Antibody Fv variants against an archaeal pectin degradation protein

Target, a pectin degradation protein from Archaea: MNVTEWDDPDRIDDLPGGERRVLAATDELMLVHYSLEAGAEGEPHAHDETTQATFVIEGALELRGERSRTLEAGDSYVVPPGTVHGVRALEPCRVIDAFTPPLGAYTSE

Starting Fv, with heavy (H:) and light (L:) chains each numbered sequentially: VH: QVQLVQSGAEVKKPGASVKVSCKAFGYTFTGYDLHWVRQAPGQGLEWVGWIKPKRGQTRYAQKFQGRVTMTRDTSISTAYMELSRLRSDDTAVYYCARLPLTADDSDDSWGQGTMVTVSS VL: DIQMTQSPSSVSASVGDRVTIACQASQYINEYLNWYQQRPGKAPQLLIYKADSLQSGVPSRFSGSGSGTDFTLTINSLQPEDFATYYCQQFFMFPLTFGGGTKLEIK

The two are predicted to dock like this:
């Protein structure tokens, strides 16, 4: 059982308009927390082999994809491999992403 | 097609409350967000707030926090805005509207407006 | 909150003129700005979405431009039906905010 305390994350990355905090991870599953400032956004993208599940902890955001919609705290979604998606924060947001298999770019050395 | 039909004009005294309705036609009511915007006579547009009809989540402009409540009844595709503790500067036309908020949704639709007059 | 400042607050122009309306955001809003037209006694209608995208059914004499904080609505070859008030509105973040409006008077 791998336990990751909030204050001892696997990795922290600064982003334009936010922070990515890599939490518990195994070879099969990875949890990642994002803090996003209002207005934070990125280009829509897809993951070749990874399924992403996202849970909105706090705030409101635009989910971009096949059909754009707004999401709020308590909302969740699952993105299959190859599905284009992205987000834009309409206010300060916090989200948890789960990736299976993990994204190699986010793993620590 | 998309049509938003609002309740009729209201005349209220200071201190009272008003509840404006907005009935939606021609689209899936729970699939789109709804905004409320007001306009005082001879003045500009002011965003009051927003509701997601499916679960009833709301956001209000700070100016209206504590005095506005936005609700909906999904069984009759109708949204409501209630404004309490009315004062004379709440005199305005109140619109419900679908407004662009996402990249894919470039369409707007506005109700005809509801005049609310607050006078003694 | 993001303040939207429109200028001028009013303009008088003749049929056939070119009119330019400016809108400035108090902070960066990318291209997340809409333009609305409101004719007297009517609800507003979207003209331009996301800075420069013309709504279906809007005449091509209308155009929008800008990004970041400075935006412009241009009406080429003004027509009598263009007598109205024009509003910019940002949708970059909550709360949504409108400019003060520009009243266009046909002279």
């Amino acid at each position: 059982m791998n336990v990751t305390e909030w204050d001892d994350p696997d990795r922290i990355d600064d982003l334009p308009g936010g922070e990515r905090r890599v939490l518990a991870a195994t070879d099969e599953l990875m949890l990642v927390h994002y803090s996003l400032e209002a207005g934070a956004e990125g280009e829509p993208h897809a993951h070749d082999e990874t399924t992403q599940a996202t849970f909105v902890i706090e705030g409101a955001l635009e989910l971009r994809g096949e059909r754009s919609r707004t999401l709020e705290a308590g909302d969740s979604y699952v993105v299959p491999p190859g599905t284009v998606h992205g987000v834009r924060a309409l206010e300060p947001c916090r989200v948890i992403d789960a990736f299976t298999p993990p994204l190699g770019a986010y793993t620590s050395e | 097609q998309v049509q938003l039909v609002q309740s009729g004009a209201e005349v209220k005294k200071p201190g009272a409350s008003v509840k404006v309705s907005c009935k939606a036609f021609g689209y899936t009511f729970t699939g789109y967000d709804l905004h409320w915007v007001r306009q005082a006579p001879g003045q500009g547009l002011e965003w009051v707030g927003w509701i997601k009809p499916k679960r009833g989540q709301t956001r209000y402009a700070q100016k209206f926090q504590g005095r506005v409540t936005m609700t909906r009844d999904t069984s009759i595709s109708t949204a409501y805005m209630e404004l309490s503790r009315l004062r004379s500067d709440d005199t305005a036309v109140y619109y419900c509207a679908r407004l662009p908020l996402t990249a894919d949704d470039s369409d707007d639709s506005w109700g005809q407006g509801t005049m609310v007059t607050v006078s003694s | 909150d993001i303040q939207m400042t429109q200028s001028p607050s009013s303009v008088s122009a003749s049929v056939g003129d070119r009119v330019t309306i400016a809108c400035q955001a108090s902070q960066y809003i990318n291209e997340y700005l809409n333009w609305y037209q409101q004719r007297p006694g009517k609800a507003p209608q979207l003209l331009i979405y996301k800075a420069d995208s013309l709504q279906s059914g809007v005449p091509s004499r209308f155009s929008g431009s800008g990004s970041g904080t400075d935006f412009t609505l241009t009406i080429n070859s003004l027509q009598p039906e263009d007598f109205a008030t024009y509003y910019c509105q940002q949708f970059f973040m909550f709360p949504l905010t409108f400019g003060g409006g520009t009243k266009l008077e046909i002279k």

All structures and binding effects below were predicted by a model, and none should be taken as an experimental result.

1. L:F92->D gave a large loss in predicted binding against the starting Fv, the initial working design. In CDR-L3, the phenylalanine had rested against target G39 (target residues carry no prefix), while its backbone hydrogen-bonded to R88. The variant could not be placed reliably on the target. Aspartate could in principle keep the backbone bond, so the lost ring or the added charge was the likelier problem.

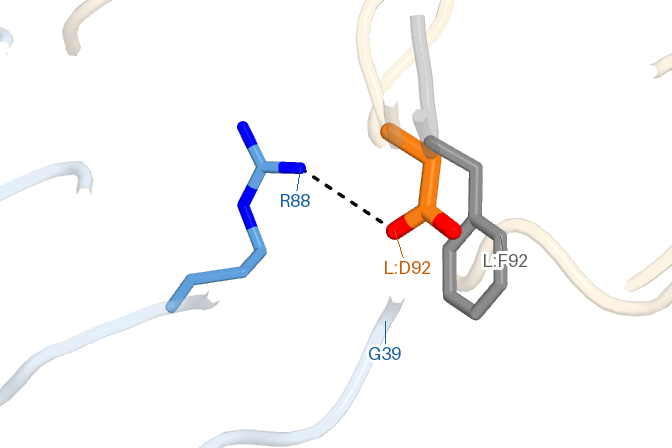
L:F92->D beside target G39 and R88, with the old side chain in gray, the new one in orange and target residues in blue. Dashes in these pictures mark polar contacts in a single prediction; the discussion ignores those that don't recur across predictions.

2. Given H:W50->G, the model expected diminished binding. This CDR-H2 tryptophan had lain against target E72, and no dependable complex emerged without it. Glycine probably left a gap where the broad indole had been, and may also have loosened the base of the loop.

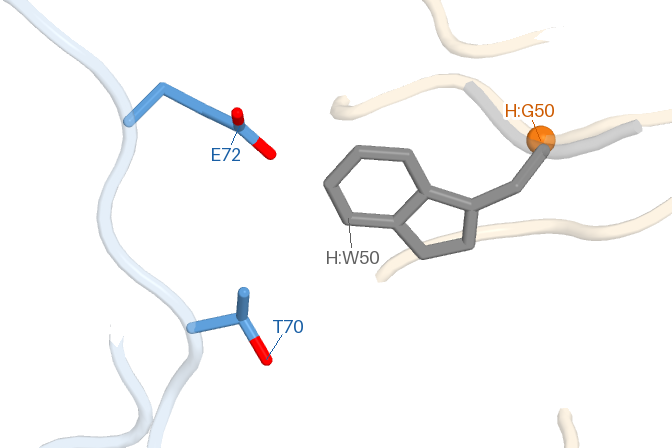
H:W50->G near target T70 and E72.

3. With H:D33->F/H:L101->F applied, predicted binding went down. H:D33 in CDR-H1 had hydrogen-bonded to target T70, while H:L101 in CDR-H3 had touched T70 and L90 and bonded to R88 through its backbone. Two new rings around T70 may have crowded it, but the binding mode was uncertain and neither change could be blamed separately.

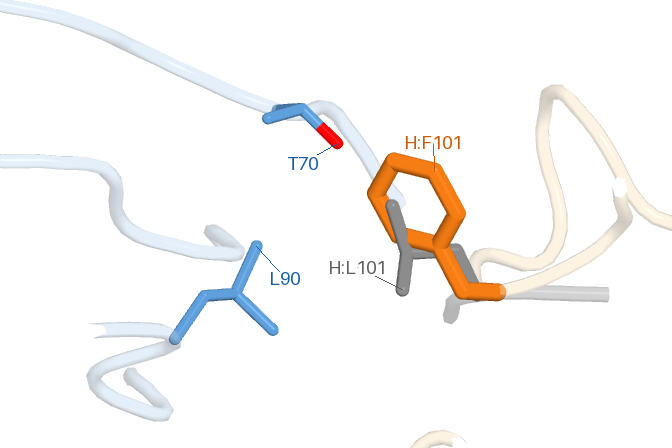
H:L101->F with target T70 and L90.

4. H:Y32->K/L:M93->G left the working design as the better predicted binder by far. H:Y32 had made no lasting target contact, whereas L:M93 had leaned on target A38. No trustworthy arrangement was found for the variant. Glycine could have cost that contact and made CDR-L3 floppier, though the lysine in CDR-H1 may have contributed too.

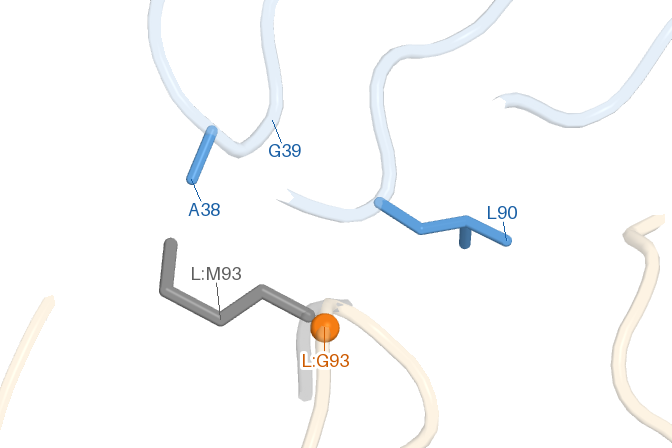
L:M93->G alongside target A38, G39 and L90.

5. For H:G31->I/H:D104->R, the predicted verdict was a large loss. H:G31 had only grazed target R67, but H:D104 in CDR-H3 had sat against S68 and hydrogen-bonded to it. The new contacts could not be read with confidence. A long, positive side chain was plausibly a poor match for a serine flanked by R67 and R69.

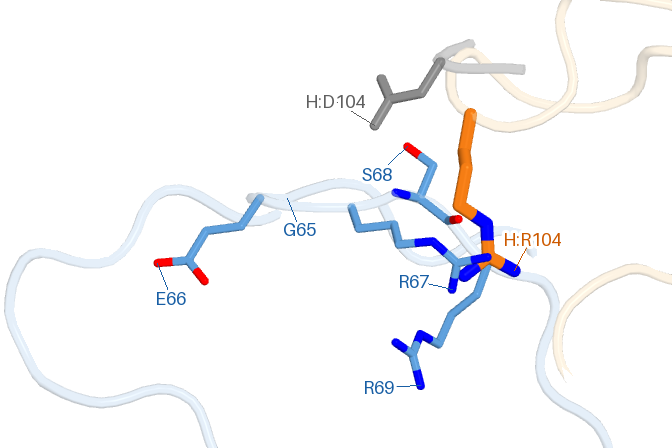
H:D104->R, overlaid on the earlier design's pose, beside the target stretch from G65 to R69.

6. Compared with the working design, H:T102->S/H:A103->F came out as a steep computed loss. At this point in CDR-H3, H:T102 had nestled against target E62, S68 and R69, and the H:A103 backbone had bonded to E62. The model settled on no convincing complex. Removing threonine's methyl group may have loosened the fit, or the phenylalanine may have sat badly.

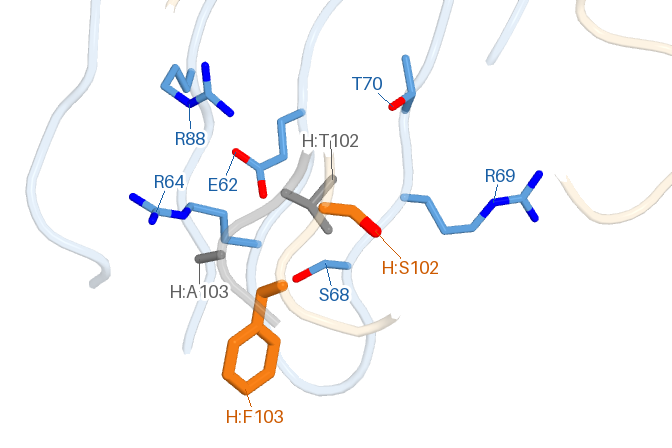
H:T102->S/H:A103->F among target E62, R64, S68, R69, T70 and R88.

7. With H:K52->Y, the model expected weaker binding. The CDR-H2 lysine had hydrogen-bonded to both the backbone and the side chain of target T70 while lying along E72. The tyrosine's placement was unresolved, but a rigid, neutral ring seemed unlikely to replace a flexible amine able to donate several hydrogen bonds next to an acidic patch.

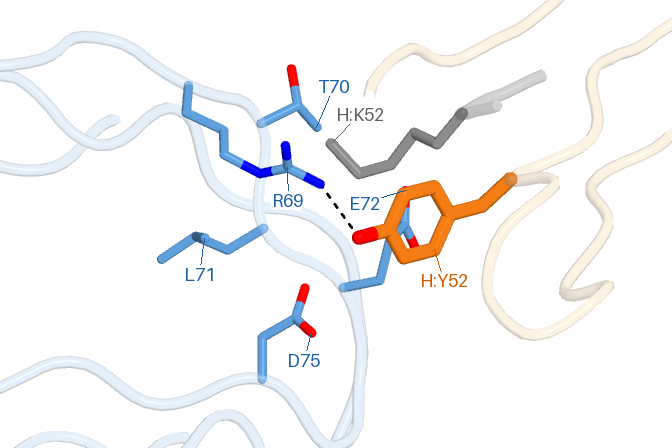
H:K52->Y with target R69, T70, L71, E72 and D75.

8. When H:G31->S/H:D104->I was applied, modelled binding fell sharply, and no reliable docking remained. Isoleucine could not reproduce the side-chain hydrogen bond from H:D104 to target S68. Since both a positive and a hydrophobic replacement had fared badly, losing the aspartate was a reasonable common explanation. However, both variants also replaced H:G31, whose backbone freedom might have mattered.

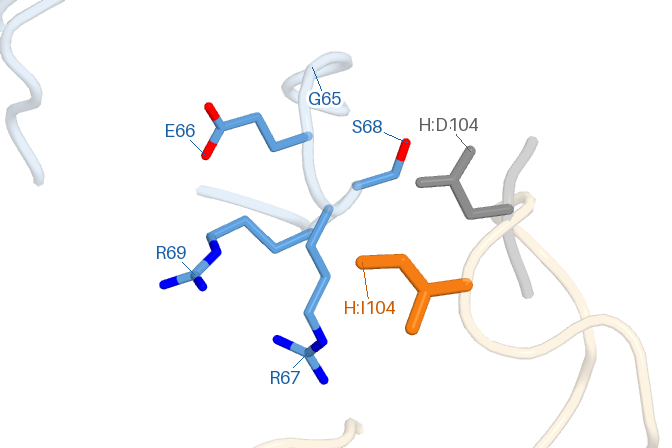
H:D104->I, superimposed on the earlier design's pose, near target G65 through R69.

9. With L:F94->R, the working design was outperformed in predicted binding. The phenylalanine had contacted target L90 and shared a backbone-to-backbone hydrogen bond with it. Arginine kept that bond, lay against E91 and formed salt bridges with E72 and E91, while H:K52 also gained a bridge to E72. This charge pairing apparently outweighed losses in CDR-H3, where H:L101 let go of T70 and R88, and H:T102 of R69. The variant became the working design.

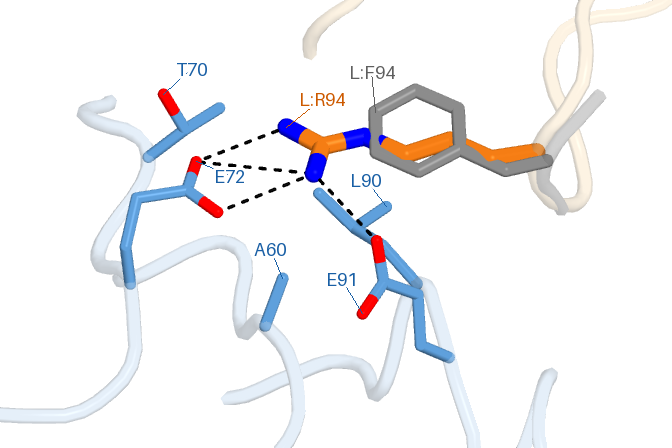
L:F94->R amid target A60, T70, E72, L90 and E91.

10. The computed verdict on H:D33->F/H:Q57->S was a loss. The old residues had only brushed target T70 and E72, respectively, whereas H:F33 pressed against T70 and H:S57 hydrogen-bonded to E72. H:R55 gained a salt bridge to E72, and H:L101 recovered its bond to R88. In exchange, E72 lost its contact with H:W50 and its bridges to H:K52 and H:R59, so the new interactions may not have paid for those displaced.

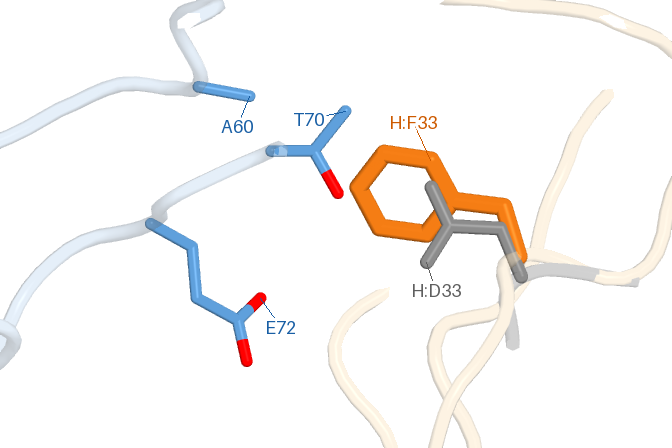
H:D33->F near target A60, T70 and E72, with the old binder laid onto the new pose.

11. Against the working design, H:D33->F/L:F91->D amounted to a large predicted loss. H:D33 had been at the edge of contact with target T70, and L:F91 had bonded to R88 through its backbone. The variant's position was too uncertain to interpret. The L:F91 ring may have supported CDR-L3 from within the antibody, a job for which aspartate is poorly suited.

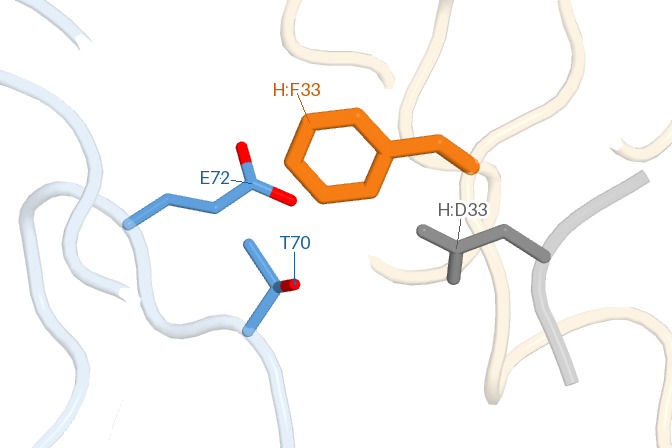
H:D33->F beside target T70 and E72.

12. Given H:Y32->G/L:F91->Y, the model anticipated reduced binding. Glycine gave up only a faint contact between H:Y32 and target R67, and L:Y91 kept the backbone bond to R88. The contacts did not explain this result.

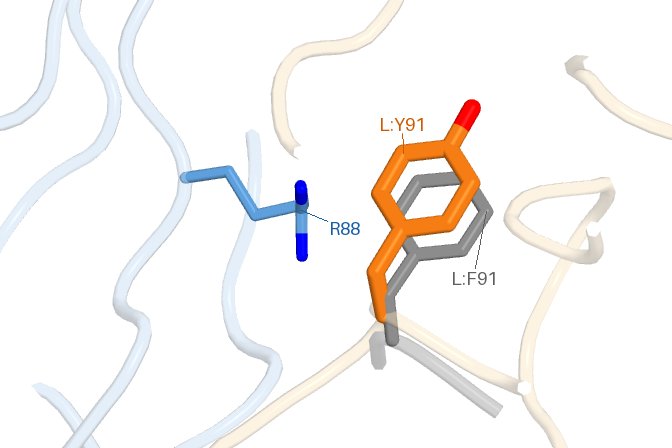
L:F91->Y next to target R88.

13. Applying H:Q57->S/L:F91->D sent predicted binding far down. H:Q57 had hardly reached target E72, and whether the backbone bond from L:F91 to R88 survived was unknown, as no credible complex formed. Aspartate at this light-chain position had now accompanied a large loss with two different partners, which made it the stronger suspect.

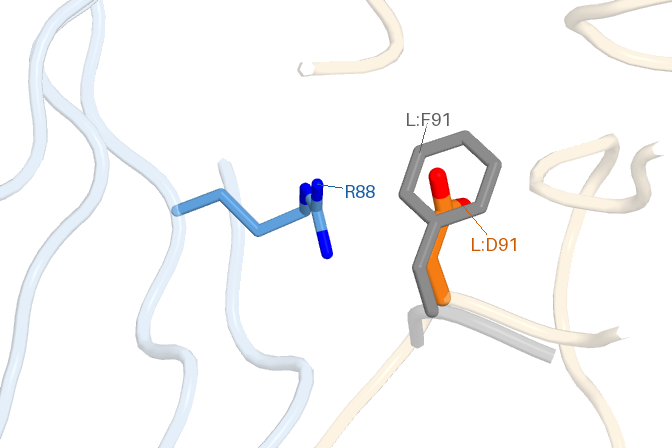
L:F91->D next to target R88.

14. After L:M93->I/L:R94->K, the working design remained much the better binder in the model. L:M93 had touched target A38, and L:R94 had bridged E72 and E91, but the replacements could not be located with any certainty. Although both changes looked conservative, isoleucine branches close to the backbone and lysine lacks arginine's broad, forked head. Either difference might have upset CDR-L3.

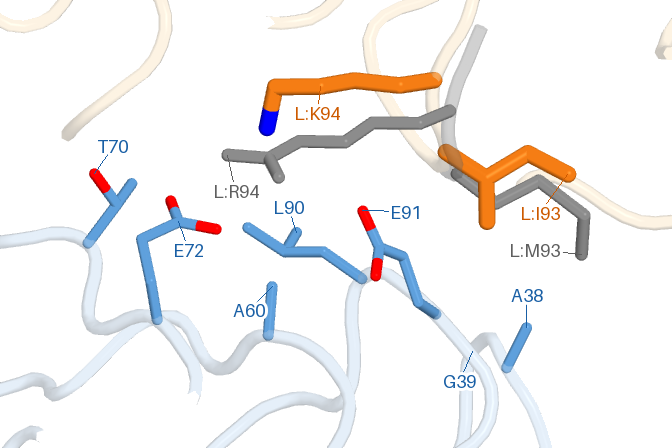
L:M93->I/L:R94->K, overlaid on the earlier design's pose, with target residues including A38, E72, L90 and E91.

15. For L:Y32->N/L:R94->E, the model's verdict was a loss. L:Y32 in CDR-L1 had hydrogen-bonded to target E41 and R64 and lain against E41 and R88. The variant docked differently, with L:N32 just skimming T107 and L:E94 forming a salt bridge to R11 and a hydrogen bond to Y106. Repulsion from E72 and E91, loss of the tyrosine, or both could have driven the move.

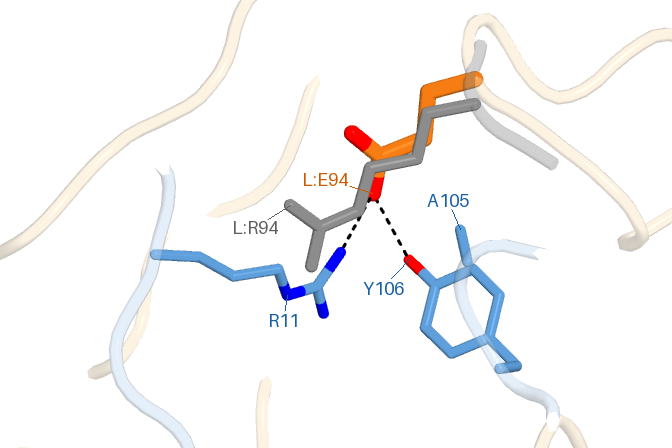
L:R94->E near target R11, A105 and Y106, with the old binder laid onto the new pose.

16. Relative to the working design, H:Y32->D/H:A103->Y was a predicted gain, and both changes were carried forward. H:D32 made no steady target contact, where the tyrosine had grazed R67. H:Y103, like the alanine, bonded to E62 through its backbone and touched R64, and L:F92 newly met R88. These small differences did not clearly explain the gain. Tyrosine may have covered R64 better, or aspartate may have attracted R67 from a distance. A ring alone was no guarantee, given the phenylalanine in variant 6.

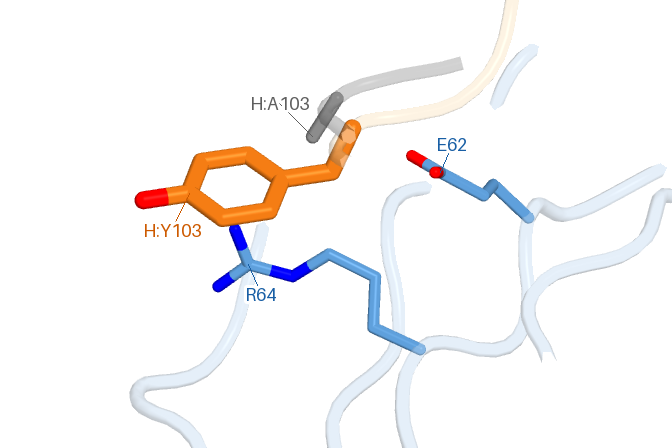
H:A103->Y with target E62 and R64.

17. Given L:F91->D/L:R94->F, the model expected greatly diminished binding. L:D91 kept the backbone bond to target R88. L:F94 kept the bond to L90 and rested on A60 and L90, but gave up the bridges to E72 and E91. Elsewhere, H:K52 lost a hydrogen bond to T70 and its bridge to E72, H:T102 left E62, and L:K50 came close to the like-charged R64. Suspicion again fell on L:D91, although it was not tested alone.

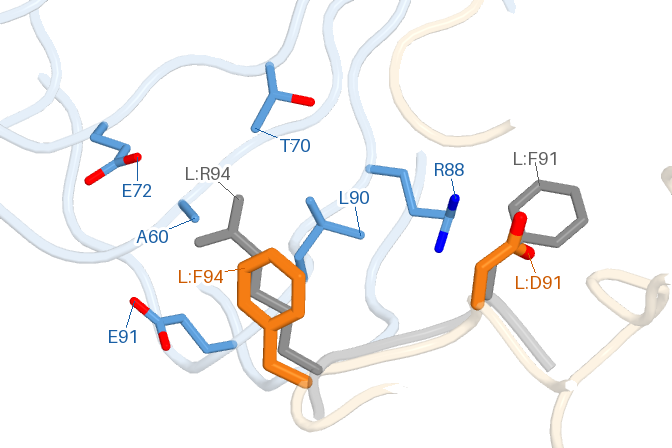
L:F91->D/L:R94->F among target A60, T70, E72, R88, L90 and E91.

18. With H:Q57->S/L:R94->F, the working design was surpassed in predicted binding, and both changes were kept. L:F94 surrendered the arginine's salt bridges but retained the contact and backbone bond with target L90. H:S57 hydrogen-bonded to E72, which glutamine had scarcely reached, and H:R55 gained a salt bridge to E72 and a bond to the A73 backbone. The H:W50 contact and H:K52 bridge to E72 were lost, as was the close fit of L:Y32 against E41. Since arginine had beaten phenylalanine in variant 9, the smaller serine may have tipped the balance by making room for H:R55, though a similar rearrangement had not rescued variant 10.

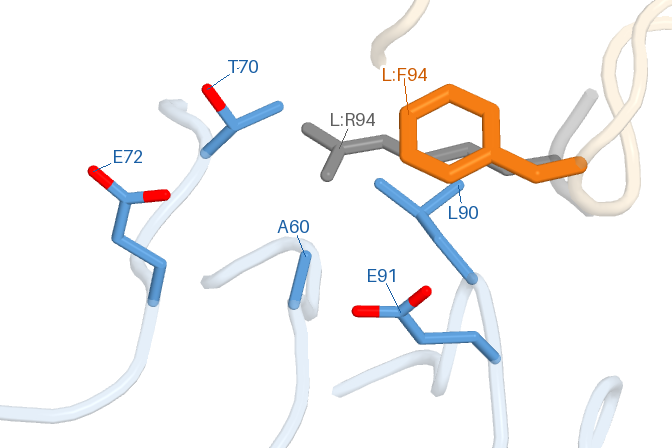
L:R94->F amid target A60, T70, E72, L90 and E91.

Variant 18 was the best design overall, with far better predicted binding than the start and an interface modelled with moderate confidence. It differed from the start by H:Y32->D/H:Q57->S/H:A103->Y, since L:F94 had been restored.

Its sequence: VH: QVQLVQSGAEVKKPGASVKVSCKAFGYTFTGDDLHWVRQAPGQGLEWVGWIKPKRGSTRYAQKFQGRVTMTRDTSISTAYMELSRLRSDDTAVYYCARLPLTYDDSDDSWGQGTMVTVSS VL: DIQMTQSPSSVSASVGDRVTIACQASQYINEYLNWYQQRPGKAPQLLIYKADSLQSGVPSRFSGSGSGTDFTLTINSLQPEDFATYYCQQFFMFPLTFGGGTKLEIK

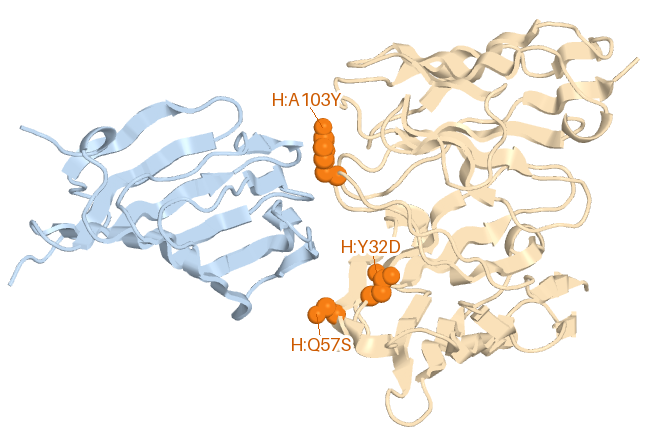
The whole final complex, with the target in pale blue, the binder in pale orange and the side chains that differ from the start as orange spheres.

For this target, the predictions favored positive and hydrogen-bonding side chains facing T70 and the acidic E72, D75 and E91. H:K52 and H:D33 held T70, H:R55 bridged E72 and D75, H:R59 bridged E91, and the small, polar H:S57 bonded to E72. In CDR-H3, they favored an aliphatic H:L101 against T70 and L90, a compact H:T102 against E62, S68 and R69, and H:Y103 against R64, with the caveat that this tyrosine was only introduced together with H:D32.

On the light chain, the preferred residues were the polar L:N30 and L:Y32 at target E41, with the tyrosine also reaching R64, and a hydrophobic run from L:F91 to L:F94. That run covered A38, G39 and L90 while its backbone bonded to R88 and L90. Its last position accepted phenylalanine or arginine, depending on the accompanying changes.

The clearest things to avoid, each tested alone, were aspartate in place of L:F92, glycine in place of H:W50 and tyrosine in place of H:K52. Paired changes also argued, less directly, against acidic residues at L:F91 or L:F94, phenylalanine at H:D33, and replacing H:G31, H:D104 or L:M93.